The target is P8B7.31, a HAD-like hydrolase superfamily protein from Schizosaccharomyces pombe, with this sequence: MVKNIEFPKCVVFDLDYTLWPLWIDTHVTAPFKPSKNDPGVLIDKYGTEICFYSDITGILQELRNQKVTLCVASRTCAPKYAKQALNLMKVPIDGSLKPAIEFFTYVKAWPGSKMDHFKEIHNESGIDYREMVFFDDESRNREVERLGVTFLEKIKKNSLNILSFLKNHMHG

Its binding site brings together the N-terminal segment and the strands, loops and helices near the C-terminus. The starting design is a 72-residue minibinder: MSEKEYFKKRRDELRLQGKSAEEAAKILYEEILEYRKKNPSPDGPKLPKPHVLAIAIMMIEEDEEELKKKAQ

This is the structural model for those sequences.
């Protein structure tokens, strides 16, 4: 009898072009405010929309349901704006609208090599690097594999296929 | 070919054979365990855990319709 496979203990996401289709330090200008008709969409100073790719909230919800620790590792030059955006976006979590930042146990955002982001997550959580999966759209960040992290380069900017896999677990 | 690239191809083969994503993940897990027994590496303590690699490979699977197009 084949045993059920354990999920990774931790999944780490880049922000720009991984969770949302923009660079938070370049393509938008604070202040940000929620859209009147969709609390998960922000509007910047000039009317530019900030929101997750369409599948992201569902992916984060299902990983949370599987007890996966969720983290952000971002090289952004605008960490304050990145965290502000995540805090202002209201998305469904546990049956009610909450700030999207509440999905994430660790939000590590500063310029430079992500080796340091991952070392902080590891040291603070105690989670083995070999239990971590990292989604990032830039191949230069693959260096975290030297720690034992599974790096998955996001090739299609509009989706992660994790939701298809998770639907099979829920319905099968 | 890297371990990850090899098992991505195995994933696609299993899906084309009609295995569900869950079934493919379970088969990949067992195949990764066996592969590593036959191919021990001095970098073993730094490699992803086999269950993590199997799940991660399924997380980036192309959808079934794109796989069917490639099979034509």
């Amino acid at each position: 009898m084949v045993k059920n496979i354990e999920f990774p203990k931790c999944v780490v996401f880049d922000l720009d072009y991984t969770l949302w289709p923009l660079w938070i330090d370049t393509h938008v200008t604070a202040p940000f405010k929620p859209s009147k008709n969709d609390p998960g969409v922000l509007i910047d100073k000039y009317g530019t929309e900030i929101c997750f790719y369409s599948d992201i909230t569902g992916i984060l919800q299902e990983l949370r349901n599987q007890k996966v620790t969720l983290c952000v590792a971002s090289r952004t030059c605008a960490p304050k704006y990145a965290k502000q955006a995540l805090n202002l976006m209201k998305v469904p979590i546990d049956g009610s609208l909450k700030p999207a930042i509440e999905f994430f146990t660790y939000v590590k955002a500063w310029p430079g090599s992500k080796m340091d982001h991952f070392k902080e997550i590891h040291n603070e959580s105690g989670i083995d690097y070999r239990e971590m999966v990292f989604f990032d759209d830039e191949s230069r960040n693959r260096e975290v594999e030297r720690l034992g992290v599974t790096f998955l380069e996001k090739i299609k900017k509009n989706s992660l296929n994790i939701l298809s896999f998770l639907k099979n677990h829920m319905h099968g | 070919m890297s371990e990850k690239e090899y098992f991505k191809k195995r994933r696609d083969e299993l899906r084309l054979q009609g295995k569900s994503a869950e079934e493919a993940a379970k088969i990949l897990y067992e195949e990764i365990l066996e592969y590593r027994k036959k191919n021990p590496s001095p970098d073993g303590p730094k490699l992803p855990k086999p269950h993590v690699l199997a799940i991660a490979i399924m997380m980036i699977e192309e959808d079934e319709e794109e796989l069917k197009k490639k099979a034509q």

The binder's third helix lies against hydrophobic target residues, including I5, P8, F135, L152 and F165, while the loop before it runs past target R130 and E131. All structures and binding effects here are computed estimates that only experiments could confirm. Each variant is built on, and compared with, the baseline, meaning the best design so far.

Binder K46, in that loop, grazes target E145, R146, L147 and G148. What happens to binding in the K46Y variant? It is predicted to fall sharply, and the starting design remains the baseline. No reliable bound arrangement emerges. A flexible, positive side chain may suit the surroundings of target E145 better than a bulky ring, though such light contacts do not explain so large a loss.

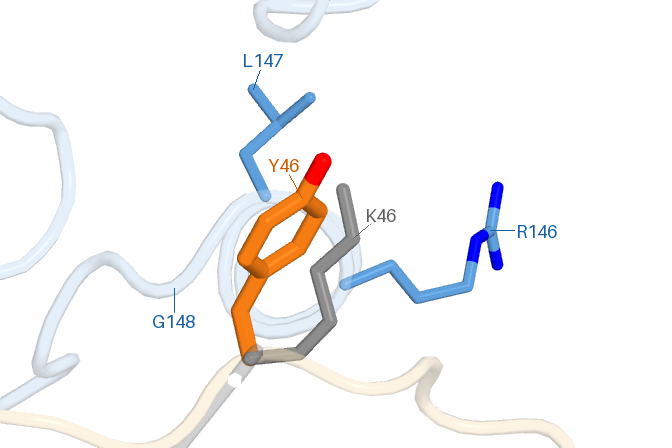
K46Y is shown with the old side chain in gray, the new one in orange, and target R146, L147 and G148 in blue. Only one of the repeated predictions is pictured each time, with dashes for its possible hydrogen bonds; the text goes by what most predictions agree on, which may be fewer bonds.

In the third helix, binder M59 rests against target F135 and I162, and the backbone of binder E61 hydrogen-bonds to target N161. How does M59D/E61D look for binding? Poor: modelled binding deteriorates, and the pair is dropped. D59 hydrogen-bonds to target S164 and the backbone of I162 and L163, but D61 has no lasting contact, and binder M58 and I60 lose their packing. The new polar bonds may not repay those losses, although neither substitution can be blamed alone.

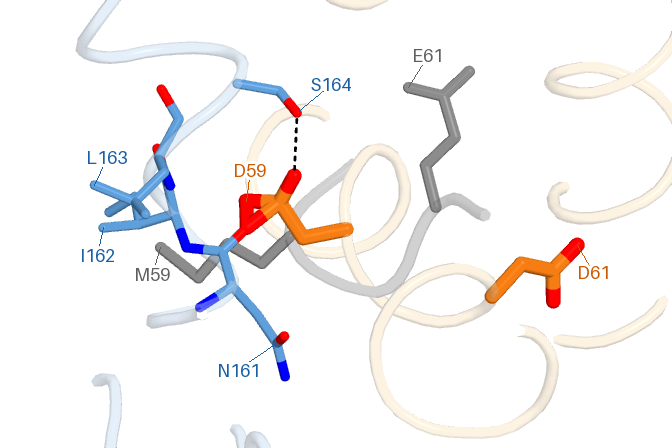
M59D/E61D is shown near target N161, I162, L163 and S164, with the old binder overlaid on the new pose.

Binder P45, in the loop, only brushes target R130. Does P45K compromise binding relative to the baseline? No, it is a predicted improvement and becomes the new baseline. K45 has no steady partner on the target, so contacts do not explain the gain. Proline restricts the backbone, and replacing it may let the loop settle more comfortably.

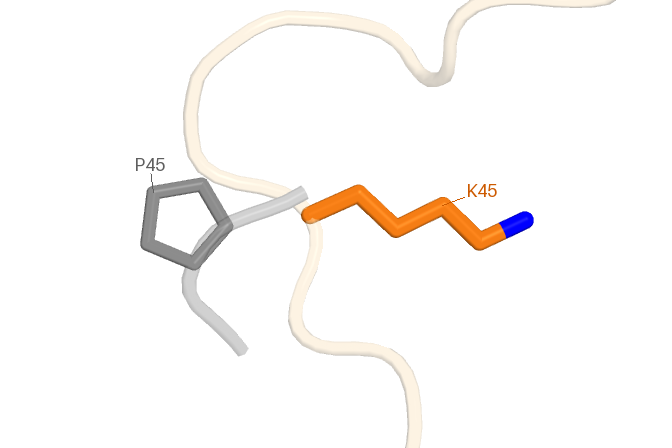
P45K is shown with the old binder overlaid on the new pose and no target residue near enough to draw.

Binder Y29, in the second helix, lies against target V2 and I5. Is binding preserved in the Y29L variant? Yes, it is expected to be essentially preserved, and without a gain the baseline keeps Y29. Leucine touches the same two residues, suggesting that a hydrophobic surface is enough here, without tyrosine's ring or hydroxyl.

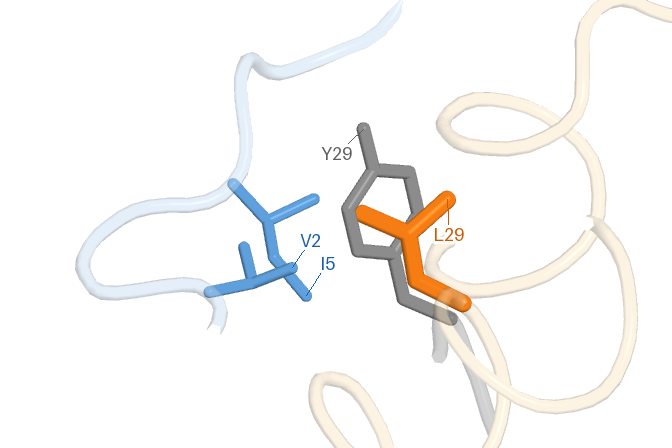
Y29L is shown beside target V2 and I5.

In this baseline, binder M59 sits among target F7, P8, F135 and I162. Would M59D alone count as an affinity-maturing substitution? No, predicted affinity stays flat, and methionine is kept. The binder shifts, and D59 touches target L152 while hydrogen-bonding to the backbone of N161 and I162. Backbone NH groups are good partners for a carboxylate and may offset the lost hydrophobic packing. The earlier M59D/E61D loss may therefore reflect E61D or the combination, though that variant also lacks P45K.

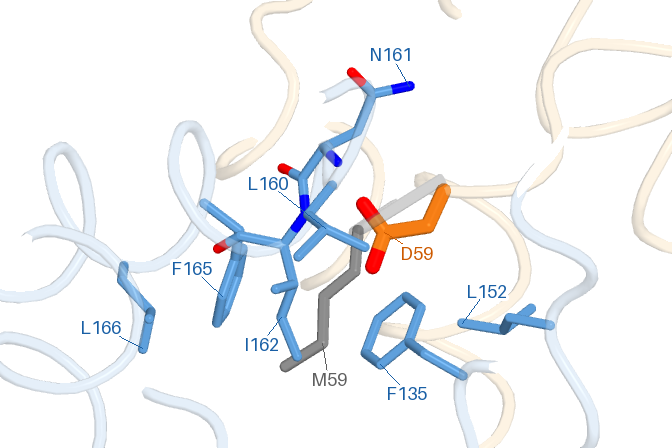
M59D is shown among target F135, L152, L160, N161, I162, F165 and L166.

In the third helix, binder H51 touches target E6 and hydrogen-bonds to E131, while binder E62 just reaches target N158. Is it true that H51R/E62L binds more poorly than the baseline? Yes, it is predicted to bind far more poorly and is discarded. With no dependable model of the complex, there are no new contacts to interpret, and this variant alone cannot show which substitution does the damage.

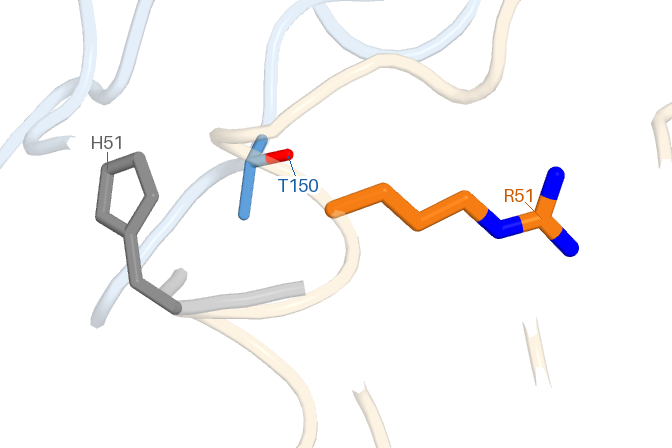
H51R is shown near target T150, with the old binder overlaid on the new pose.

Binder H51, beside target E6 and E131, can also change together with binder I60, which contacts target L152 and N158 from the same helix. What happens to binding in the H51R/I60S variant? It likely goes up, and both substitutions join P45K in the baseline. R51 forms a salt bridge with target E131 and hydrogen-bonds to the backbone of E6 and F7, while S60 still touches target L152. Arginine's reach, charge and multiple hydrogen-bond donors plausibly suit this acidic spot, but its share of the gain is not isolated. Since R51 is accepted here, the H51R/E62L loss probably comes from E62L or that pairing.

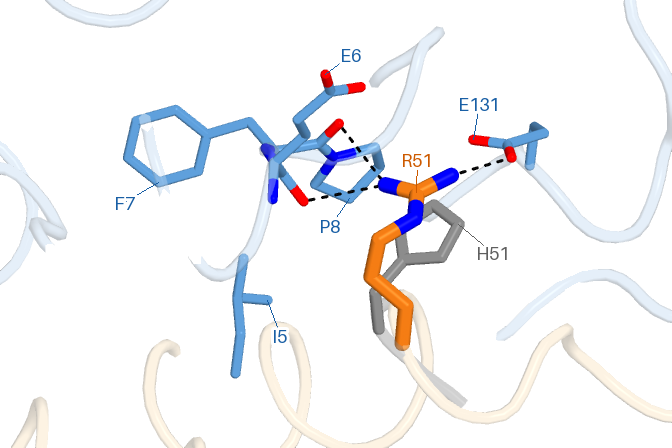
H51R is shown with target I5, E6, F7, P8 and E131.

Back in the second helix, binder Y29 now leans on target I5. How does Y29W look for binding? Unremarkable, with computed binding about the same, so tyrosine stays. W29 also contacts target I5. Leucine, tyrosine and tryptophan all fare similarly, which suggests that this position has room for hydrophobic side chains of quite different sizes.

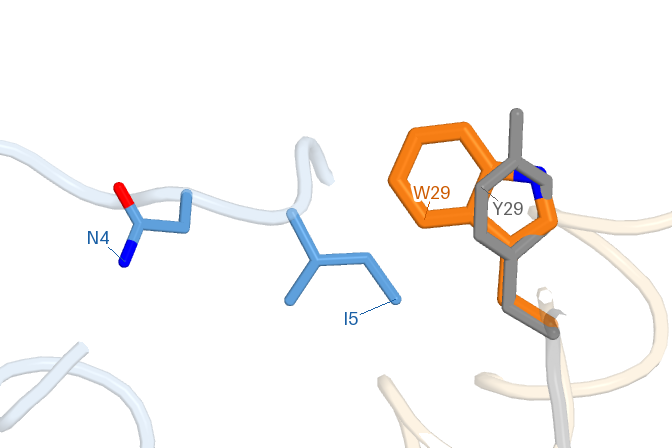
Y29W is shown beside target N4 and I5.

In the loop, binder K46 skims target residues E145 to G148, and the backbone of binder L47 hydrogen-bonds to target R130. Does K46Y/L47D compromise binding? Yes, the predicted loss is severe, and the baseline stands. The binder can no longer be placed with confidence. K46Y alone causes a similar collapse in the starting design, so it may be sufficient here, leaving the effect of L47D unknown.

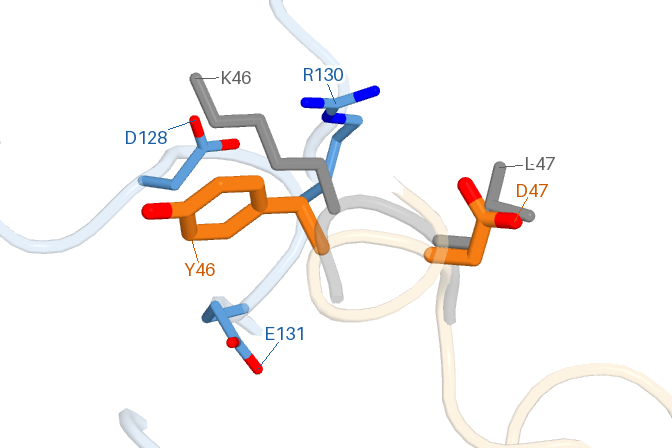
K46Y/L47D is shown near target D128, R130 and E131, with the old binder overlaid on the new pose.

Binder K4, in the first helix, makes a salt bridge with target E145 and a hydrogen bond to the F151 backbone. Binder K26, in the second, contacts target I5. Is binding preserved in K4W/K26Q? Yes, modelled binding is essentially preserved, though the pair is not carried forward. W4 rests against target L152, and Q26 scarcely reaches target I5. New hydrophobic contact may compensate for the polar bonds, so the salt bridge appears replaceable.

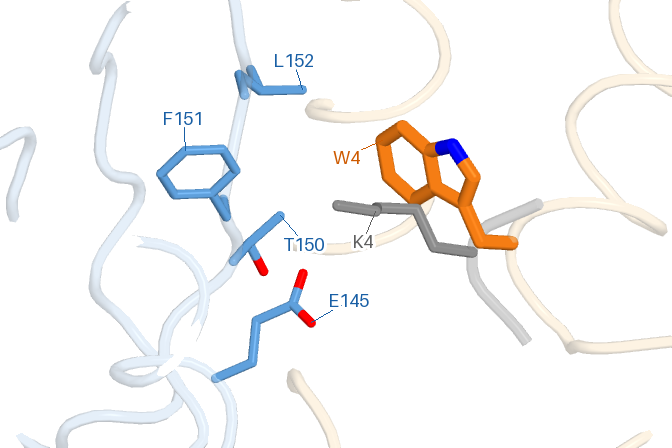
K4W is shown with target E145, T150, F151 and L152.

Binder L47 bonds to target R130 through its own backbone, and binder D63, in the third helix, lightly contacts target E153 to I155 and S159 to N161. Would L47A/D63L mature affinity? No, affinity is expected to stay level, and the baseline is unchanged. A47 keeps the hydrogen bond, which needs no side-chain atoms. L63 nestles against target F135, L160 and I162, a reasonable hydrophobic match that brings no net gain in this pair.

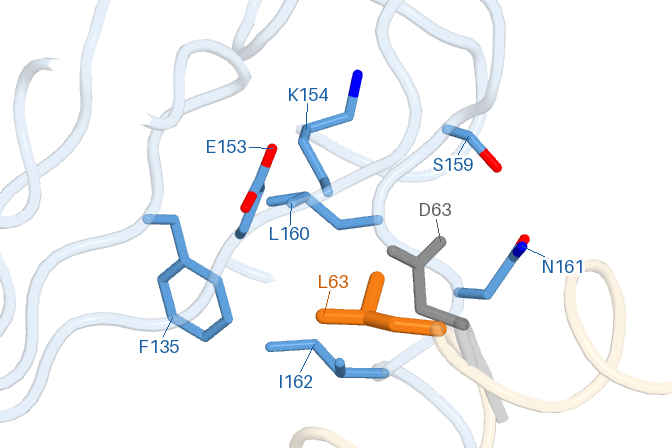
D63L is shown among target F135, E153, K154 and S159 to I162.

Farther along the third helix, binder L67 meets target I155. Is a colleague correct to suspect that L67M weakens binding? No, it is predicted to bind slightly more strongly and enters the baseline. M67 meets the same target residue. Its flexible, unbranched side chain may fit a little better, although the contacts show no clear difference.

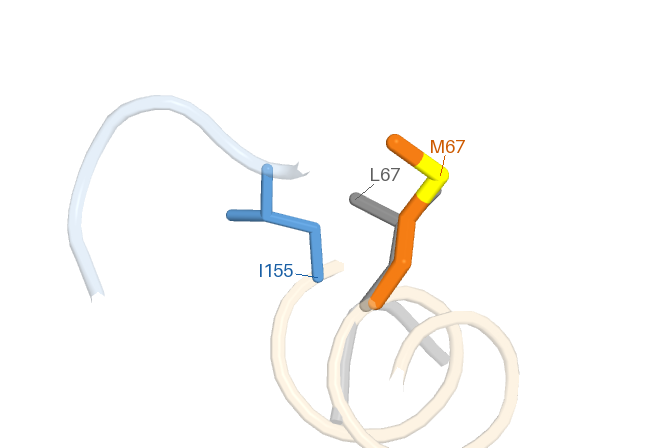
L67M is shown beside target I155.

Binder K46 still grazes target E145 to G148, while nearby binder K49 shares a backbone hydrogen bond with target R130 and a salt bridge with E131. What happens to binding in K46F/K49S? It likely drops steeply, and neither substitution is kept. No trustworthy complex is obtained. The result fits an intolerance of aromatic rings at binder position 46, but removing the charge of K49 could also contribute.

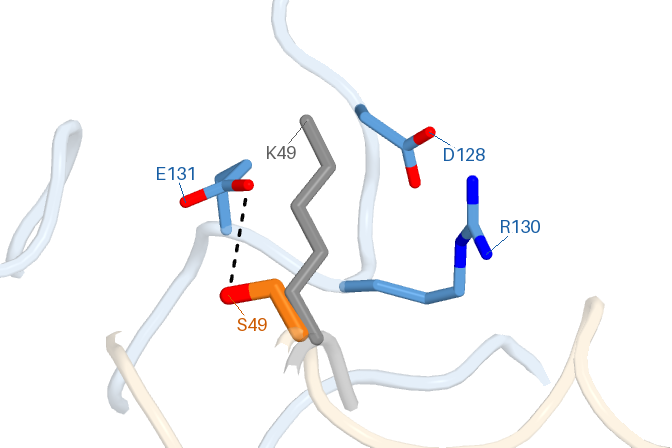
K49S is shown with target D128, R130 and E131.

Binder D63 now touches target N161 and hydrogen-bonds to its backbone. How does D63S look for binding? Much the same as the baseline, by prediction, so aspartate stays. S63 makes no persistent target contact, suggesting that the aspartate's hydrogen bond adds little overall.

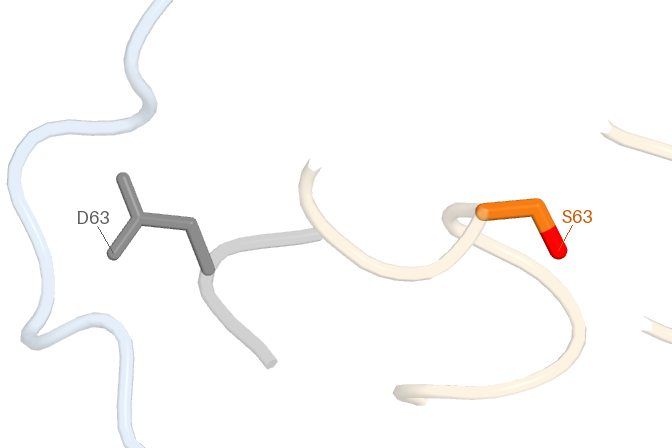
D63S is shown with the old binder overlaid on the new pose and no target residue close enough to draw.

The best design overall is P45K/H51R/I60S/L67M, which has a confidently modelled interface and is predicted to bind far better than the start: MSEKEYFKKRRDELRLQGKSAEEAAKILYEEILEYRKKNPSPDGKKLPKPRVLAIAIMMSEEDEEEMKKKAQ

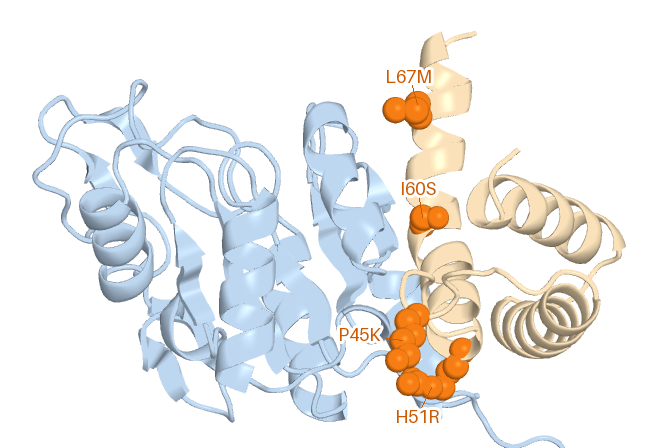
The final complex is shown with the target in pale blue, the binder in pale orange, and side chains that differ from the start as orange spheres.

The predictions favor a binder whose third helix carries the interface, with V52, I55, A56, M58 and M59 presenting a hydrophobic face to the target patch around P8, V133, F135, L152 and F165. They favor arginine at binder position 51, facing target E6 and E131, together with serine at 60, and slightly prefer methionine at 67 against target I155. In the binder's loop, they favor lysine over proline at 45, and the best design retains K46, K49 and the backbone bonds from 47 and 49 to target R130.

Binder position 29 accepts varied hydrophobic side chains, 63 is permissive, 4 and 26 tolerate a joint change, and even 59 accepts aspartate with a shift in pose. Above all, the predictions argue against an aromatic residue at binder position 46. They also caution against E62L and E61D, although each is seen only in a pair.